Side-chain swaps in a nanobody modelled against an Actinomyces DUF1023 domain-containing protein

A histidine in a loop just beyond a short helix marked the chosen site on the target, a DUF1023 domain-containing protein from Actinomyces. Every structure and every verdict on binding below came from prediction, not measurement.

Target sequence: MASGDIDYADHVVVFTPGMDSTVNKSLATDKGGAGDHVNSTENIMKESGLKWSTEDNKKSETVAGVTWLGYDAPHADKVLSSGEAKEGGKHLADFYDGLQETHHGDPHLMAAGHSYGSLATGYALRQSTAPDDFSIMGSPGPSSVDASDFHMLPDHTFAAANNWDPVAASGYYGGNPTTDPNSDFTALDTDANGPYKYSSGHSHYTDKGSTSLHSQGQILKGTKPDYVDRPSIKQG

Starting nanobody (VHH): QVQLQESGGGLVQAGGSLRLSCAVSGILVRNYHMYWYRQAPGKQRELVAIILISGKERYADSAKGRFTISRDNTKNTVYLQMDNLKPEDTAVYYCNAKLDDANYWGQGTQVTVSS

A model of the two together, with the target as the first chain:
Amino acid sequence: MASGDIDYADHVVVFTPGMDSTVNKSLATDKGGAGDHVNSTENIMKESGLKWSTEDNKKSETVAGVTWLGYDAPHADKVLSSGEAKEGGKHLADFYDGLQETHHGDPHLMAAGHSYGSLATGYALRQSTAPDDFSIMGSPGPSSVDASDFHMLPDHTFAAANNWDPVAASGYYGGNPTTDPNSDFTALDTDANGPYKYSSGHSHYTDKGSTSLHSQGQILKGTKPDYVDRPSIKQG
Amino acid sequence: QVQLQESGGGLVQAGGSLRLSCAVSGILVRNYHMYWYRQAPGKQRELVAIILISGKERYADSAKGRFTISRDNTKNTVYLQMDNLKPEDTAVYYCNAKLDDANYWGQGTQVTVSS
């Protein structure tokens, strides 16, 4: 589901949500469906401070977003496996490559994953080299803790983990950048900072006014996040 | 048998330049993502530059504007041009080739930048 014109935008975020993200549930109108996931994508776009890509604003630096729902995420009450994420990852990699091929320029492409969606995104980035930035939020692990496995430098790989989020404290899928001191991902701060509020729990990474959302907007517009807990460079 | 052999390291004064070479046999460099890493004494190995199969180049912030990765597919060789060298660039530099599960390393070449 696209927000703005993804073929012309200078910056594109592809947001892959997690648990219970089936097409039927994700298309529900008020909450817990497609509106909630589209709202997360659009919150990141708004927080970048850039104008949305349309036919009427071709002179400005612009953004667009995609809420990618191309896989069946496992339900929360089932034993979690990597098989659905691996299969979804192949389709998502094809989507990234297709977006790169059909775009009228060379967009800044941000791959963003929440929860189980971060694992699917991680598998996609082992295959596709089109995304320039990789951000995970509330991740149980994106299949690796090393930026080079995603074809990226450490300062282009980011991990946000809210307090009181047990999924982000786990490492079921190849370890977790937020908990592994040997990871070279940039660990984003989710505490209150300056004008921005604290976020907590598994579902609040894109809440308006939060430090977490602010950092995602900075990544999308191609700037370094202001609020980090751990720099991307590993200590010896 | 796959072999990556780095050369071109040595001692250079600060502000100087070096060009590292990674001669590759057993695979074609055009079919792999190629990486330069470095490891200073007492520190963990760090990624410096990438040249993707597509030819797109990516650089660590510490290398941007000073280092250039390139490849010559006819010589099956990858290069790292290092300009305006600083003492903090002193390290062993490693060439690495990756694709899918394949992951090949060279043995490294020493670069020493004196003040």
């Amino acid at each position: 589901m696209a927000s703005g014109d993804i073929d012309y935008a200078d910056h594109v975020v592809v947001f892959t949500p997690g648990m219970d993200s089936t097409v039927n549930k994700s298309l529900a109108t008020d909450k817990g469906g497609a509106g909630d996931h589209v709202n997360s994508t659009e919150n990141i776009m708004k927080e970048s401070g850039l104008k949305w890509s349309t036919e009427d604003n071709k002179k400005s630096e612009t953004v667009a977003g995609v809420t990618w729902l191309g896989y069946d995420a496992p339900h929360a009450d089932k034993v979690l496996s990597s098989g659905e994420a691996k299969e979804g990852g192949k389709h998502l990699a094809d989507f990234y490559d297709g977006l790169q091929e059909t775009h009228h320029g060379d967009p800044h492409l941000m791959a963003a994953g929440h929860s189980y969606g971060s694992l699917a995104t991680g598998y996609a980035l082992r295959q596709s080299t089109a995304p320039d930035d990789f951000s995970i939020m509330g991740s149980p692990g994106p299949s690796s803790v090393d930026a080079s496995d995603f074809h990226m430098l450490p300062d282009h790989t980011f991990a946000a983990a809210n307090n009181w989020d047990p999924v982000a404290a786990s490492g079921y899928y190849g370890g977790n950048p937020t908990t592994d001191p040997n990871s070279d991902f940039t660990a984003l701060d989710t505490d209150a900072n300056g004008p921005y509020k604290y976020s907590s729990g598994h579902s609040h990474y894109t809440d308006k006014g939060s430090t977490s959302l602010h950092s995602q907007g900075q990544i999308l517009k191609g700037t370094k996040p202001d609020y980090v807990d751990r720099p991307s460079i590993k200590q010896g | 048998q796959v072999q990556l052999q780095e050369s071109g390291g040595g001692l250079v004064q600060a502000g100087g330049s070096l060009r590292l070479s990674c001669a590759v046999s057993g695979i074609l460099v055009r079919n792999y993502h190629m990486y330069w890493y470095r490891q200073a004494p007492g520190k963990q190995r760090e990624l410096v530059a990438i040249i993707l199969i597509s030819g797109k180049e990516r650089y660590a912030d510490s290398a941007k504007g000073r280092f250039t990765i390139s490849r010559d597919n006819t010589k099956n060789t990858v290069y790292l041009q290092m300009d305006n060298l600083k003492p903090e660039d002193t390290a062993v530099y490693y060439c690495n080739a990756k694709l899918d599960d394949a992951n090949y390393w060279g043995q490294g070449t020493q670069v020493t930048v004196s003040s």

Numbering runs sequentially along each chain and follows no antibody scheme. In the starting model, binder H33, I50 and R58 surrounded that histidine, target H151. Binder Y35, Y37 and K98 met target S148 on the helix, while CDR2 faced the target loop carrying T129, P131 and D132. Each design introduced swaps into the incumbent, the best binder up to that point, and was compared with it.

With L52Q/Y59F, the predicted complex was far looser than the starting one. Both positions lay in CDR2, where L52 had rested against target T129 and Y59 had only grazed target L153. The design could not be placed reliably, and the effects of the polar amide and the missing hydroxyl could not be separated.

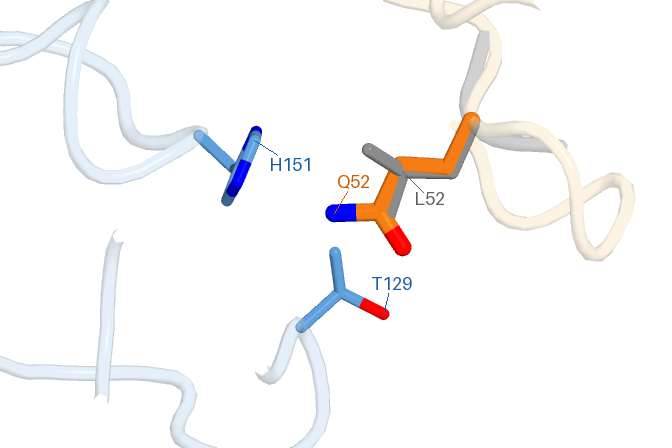
L52Q overlaid on the earlier pose near target T129 and H151, with the old side chain gray, the new one orange and target residues blue. Each close-up shows one of several predicted models, with close polar atoms joined by dashes; the text goes by what most predictions agree on, which may be fewer bonds.

After L52Y alone, modelled binding moved sharply downward. No dependable pose remained, which suggested that the space beside target T129 could hold a leucine but not an aromatic ring.

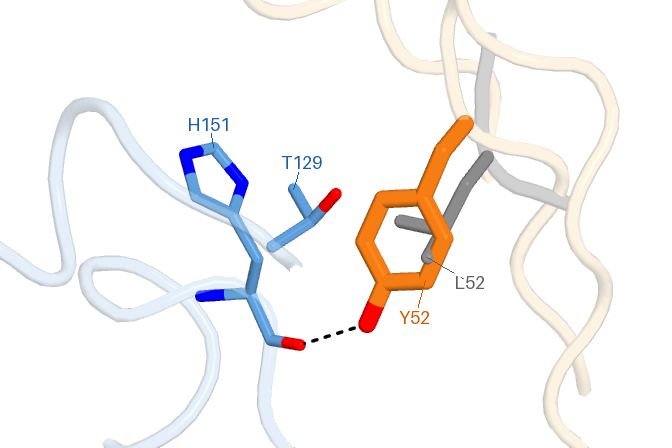
L52Y beside target T129 and H151.

The interface of Y35F/I50R was predicted to be much poorer than the incumbent's. Y35 in CDR1 had lain against target S148, and I50 in CDR2 against target H151, M152 and L153. A long, charged arginine seemed ill suited to that largely nonpolar patch, although a paired swap with no trustworthy pose could not establish this.

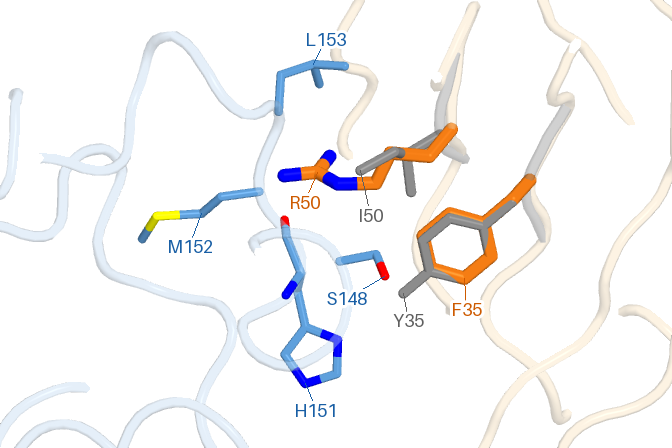
I50R and Y35F overlaid on the earlier pose, with target S148, H151, M152 and L153.

In computed affinity, Y35F/S54D came out ahead, and it became the incumbent. F35 still touched target S148 without the hydroxyl. In CDR2, S54 had lacked a lasting contact, whereas D54 hydrogen-bonded to target T129. Binder H33 gained a hydrogen bond to target H151, binder L52 reached the same histidine, and binder E46 met target K234, while binder K56 lost its salt bridge to target D132. Neither swap could be credited alone, but the tolerance of F35 pointed to I50R as the earlier liability.

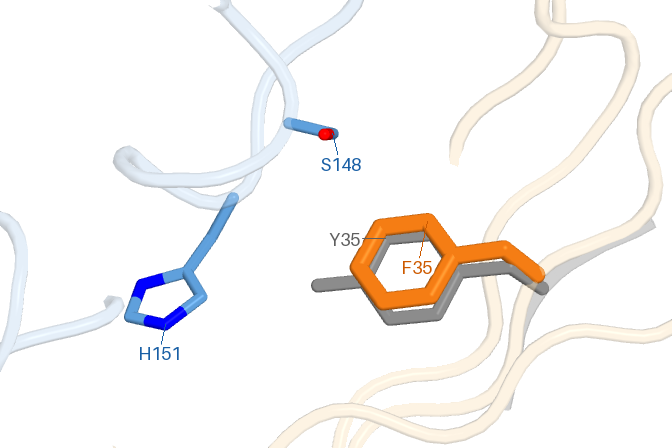
Y35F near target S148 and H151.

Predicted affinity for E57T stayed about the same, and the swap was not kept. Neither side chain at this CDR2 position engaged the target steadily, and the contact of binder E46 with target K234 disappeared at no evident cost.

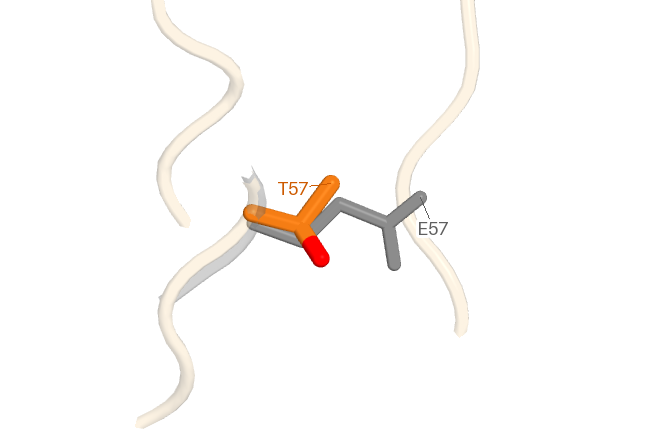
E57T, with no target residue near enough to be drawn.

Introducing H33Y/F35W lowered modelled binding greatly. In CDR1, Y33 touched target T129 and H151 but lacked the hydrogen bond of H33, and W35 extended from target S148 to H151. Binder Y37 lost its hydrogen bond to target S148, and binder I50 left target M152 and L153. The larger rings probably displaced their neighbours, and neither a restored salt bridge from binder K56 to target D132 nor a backbone hydrogen bond between binder D61 and target D155 compensated.

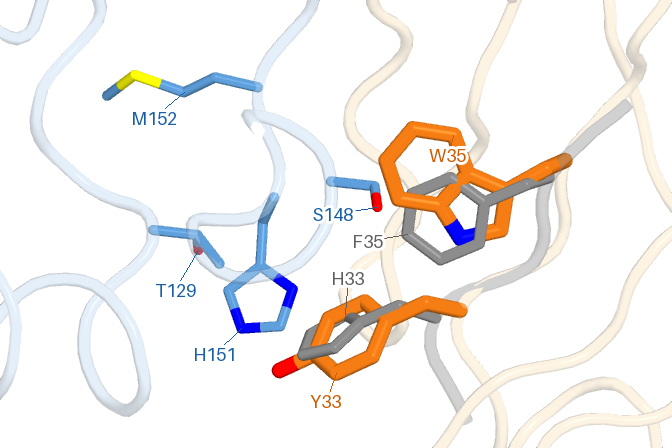
H33Y and F35W among target T129, S148, H151 and M152.

The R58D/K98F complex was predicted to be much looser. R58 in CDR2 had hydrogen-bonded to the backbone of target T129, P131 and H151 and paired with target D132. K98 in CDR3 had hydrogen-bonded to target S148 and paired with target D149. The swaps removed positive charges that faced acidic residues, and no credible pose emerged.

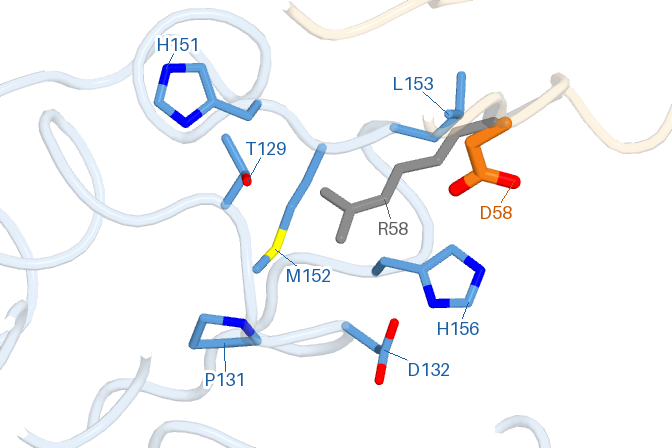
R58D overlaid on the earlier pose, near target T129, P131, D132 and H151.

In the model, L52I moved binding downward. Isoleucine touched target T129 and H151 just as leucine had, and only the contact of binder E46 with target K234 was lost. These contacts did not explain the decline, though branching close to the backbone may have been awkward in a tight space.

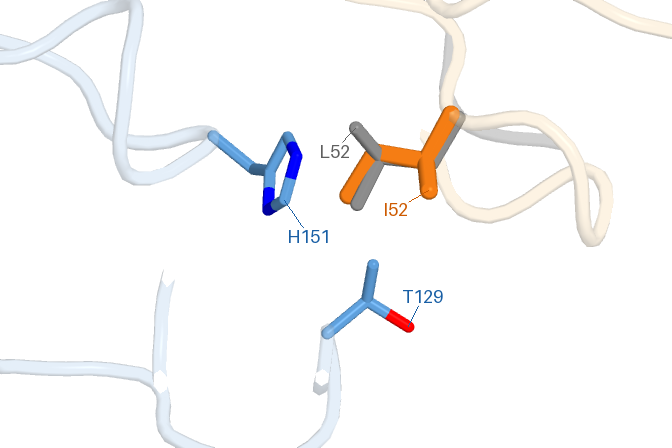
L52I beside target T129 and H151.

The predicted interface of N103Q was about as good as the incumbent's, which stayed in place. Neither amide at this CDR3 position made lasting contact with the target.

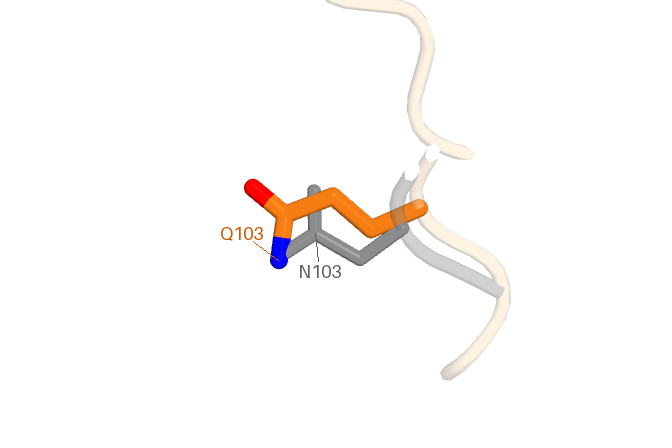
N103Q, with no target residue within drawing range.

The expected affinity of I50Y came out far behind. Isoleucine had nestled against target M152 and L153, whereas the tyrosine design found no reliable placement. Together with I50R, this implied that the patch had room only for a compact side chain.

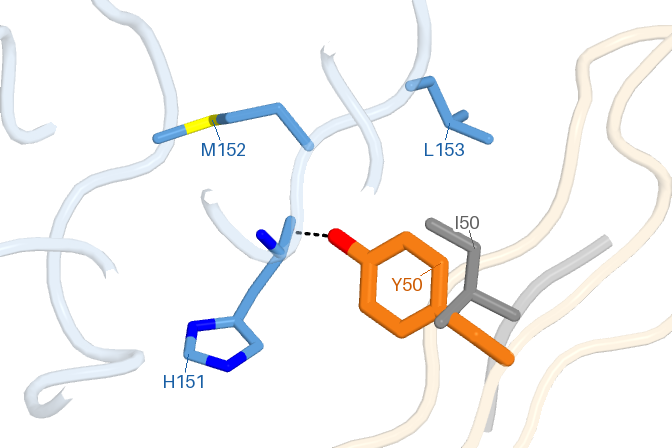
I50Y facing target H151, M152 and L153.

Predicted affinity for K98L fell steeply, and the pose became uncertain. Leucine could supply neither the hydrogen bond to target S148 nor the salt bridge to target D149, so the lysine's charged tip appeared important in its own right.

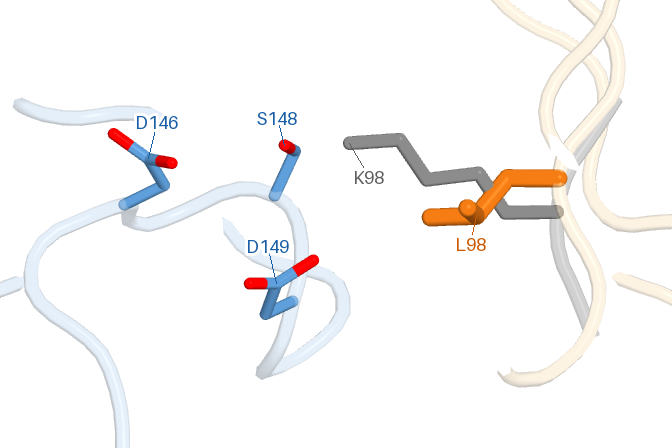
K98L near target D146, S148 and D149.

Introducing R58H cut computed binding severely. Histidine merely leaned on target L153, giving up the salt bridge to target D132 and the hydrogen bonds to the backbone of target T129, P131 and H151. It presumably lacked the reach and the spread of donors that let arginine join those loops.

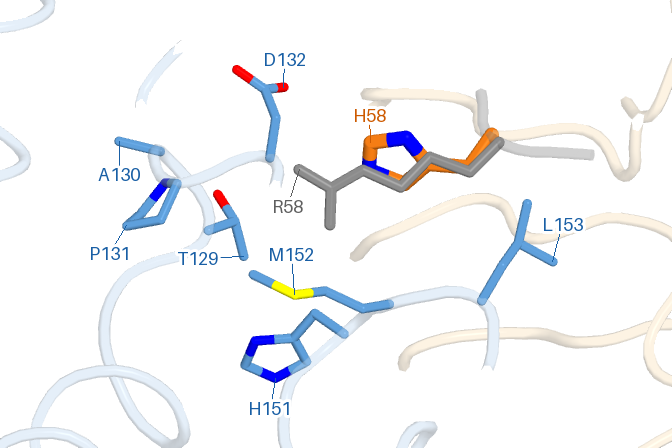
R58H amid target T129, P131, D132, H151 and L153.

The L52A complex was predicted to be tighter, and this design became the incumbent. Leucine had contacted target T129 and H151, while alanine only brushed T129. Binder I50 now reached target H151, and binder D54 and K56 settled against target T129, although K56 lost a hydrogen bond to its backbone. Removing bulk apparently let the neighbours close in, consistent with the poorer predictions for designs bearing glutamine, tyrosine or isoleucine here.

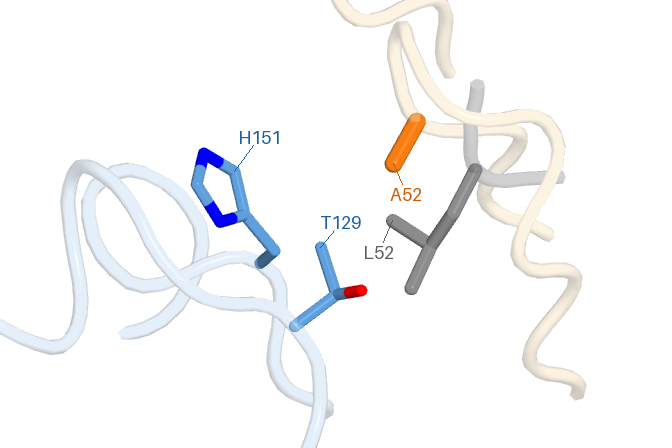
L52A beside target T129 and H151.

Modelled binding dropped a long way after R30S/R58D, leaving no convincing pose. R30 in CDR1 had no stable target contact, whereas R58 had held the backbone of target T129, P131 and H151 and lain against target L153. Given R58H, the aspartate was the likelier cause, since a carboxylate cannot donate hydrogen bonds to backbone carbonyls.

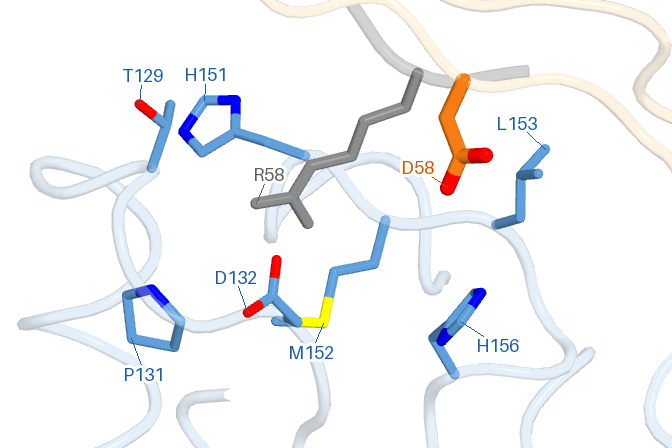
R58D near target T129, P131, D132, H151 and L153.

For K98G, the predicted interface was far worse than the incumbent's, and placement was again unreliable. Glycine offered nothing to target S148 or D149. Since removing the side chain fared as poorly as substituting leucine, the missing amine was a better explanation than crowding.

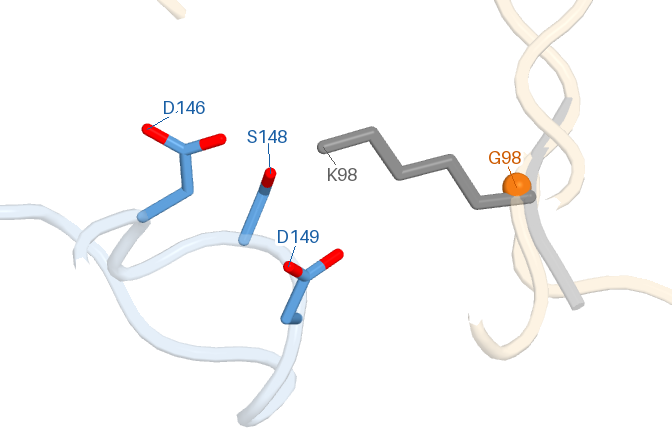
K98G overlaid on the earlier pose, near target D146, S148 and D149.

The computed affinity of L28T/N103Q came out ahead, and both swaps were kept. Neither position 28 in CDR1 nor position 103 in CDR3 touched the target steadily before or after, so contacts did not account for the gain. N103Q had been neutral in an earlier background, which hinted at L28T, but that swap was never tried alone.

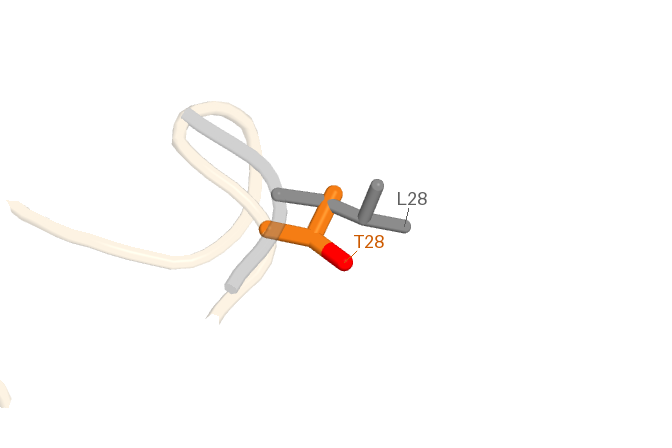
L28T, with no target residue close enough to show.

That design was the best overall, carrying L28T/Y35F/L52A/S54D/N103Q. It had a confidently modelled interface and was predicted to bind far better than the start.

Final nanobody: QVQLQESGGGLVQAGGSLRLSCAVSGITVRNYHMFWYRQAPGKQRELVAIIAIDGKERYADSAKGRFTISRDNTKNTVYLQMDNLKPEDTAVYYCNAKLDDAQYWGQGTQVTVSS

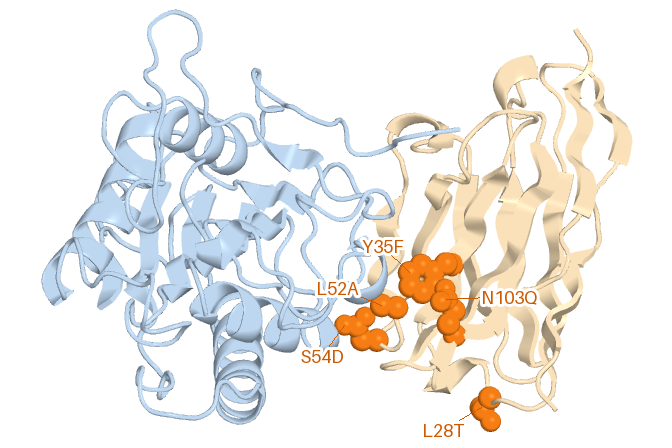
The whole final complex, with the target pale blue, the binder pale orange and side chains that differ from the start as orange spheres.

Overall, the predictions favored a binder anchored by long, positively charged side chains: R58 for the backbone of target T129, P131 and H151, and K98 for target S148 and D149. Between them, they favored a compact hydrophobic I50 on target H151, M152 and L153, with binder H33 hydrogen-bonding to H151 and binder F35 and Y37 meeting S148. Beside target T129, the preferred arrangement was a small residue at binder position 52 and a hydrogen-bonding aspartate at 54, though the latter was only tested alongside Y35F. The models disfavored replacing R58 or K98, enlarging positions 50 or 52, and putting bulkier rings at 33 and 35 together.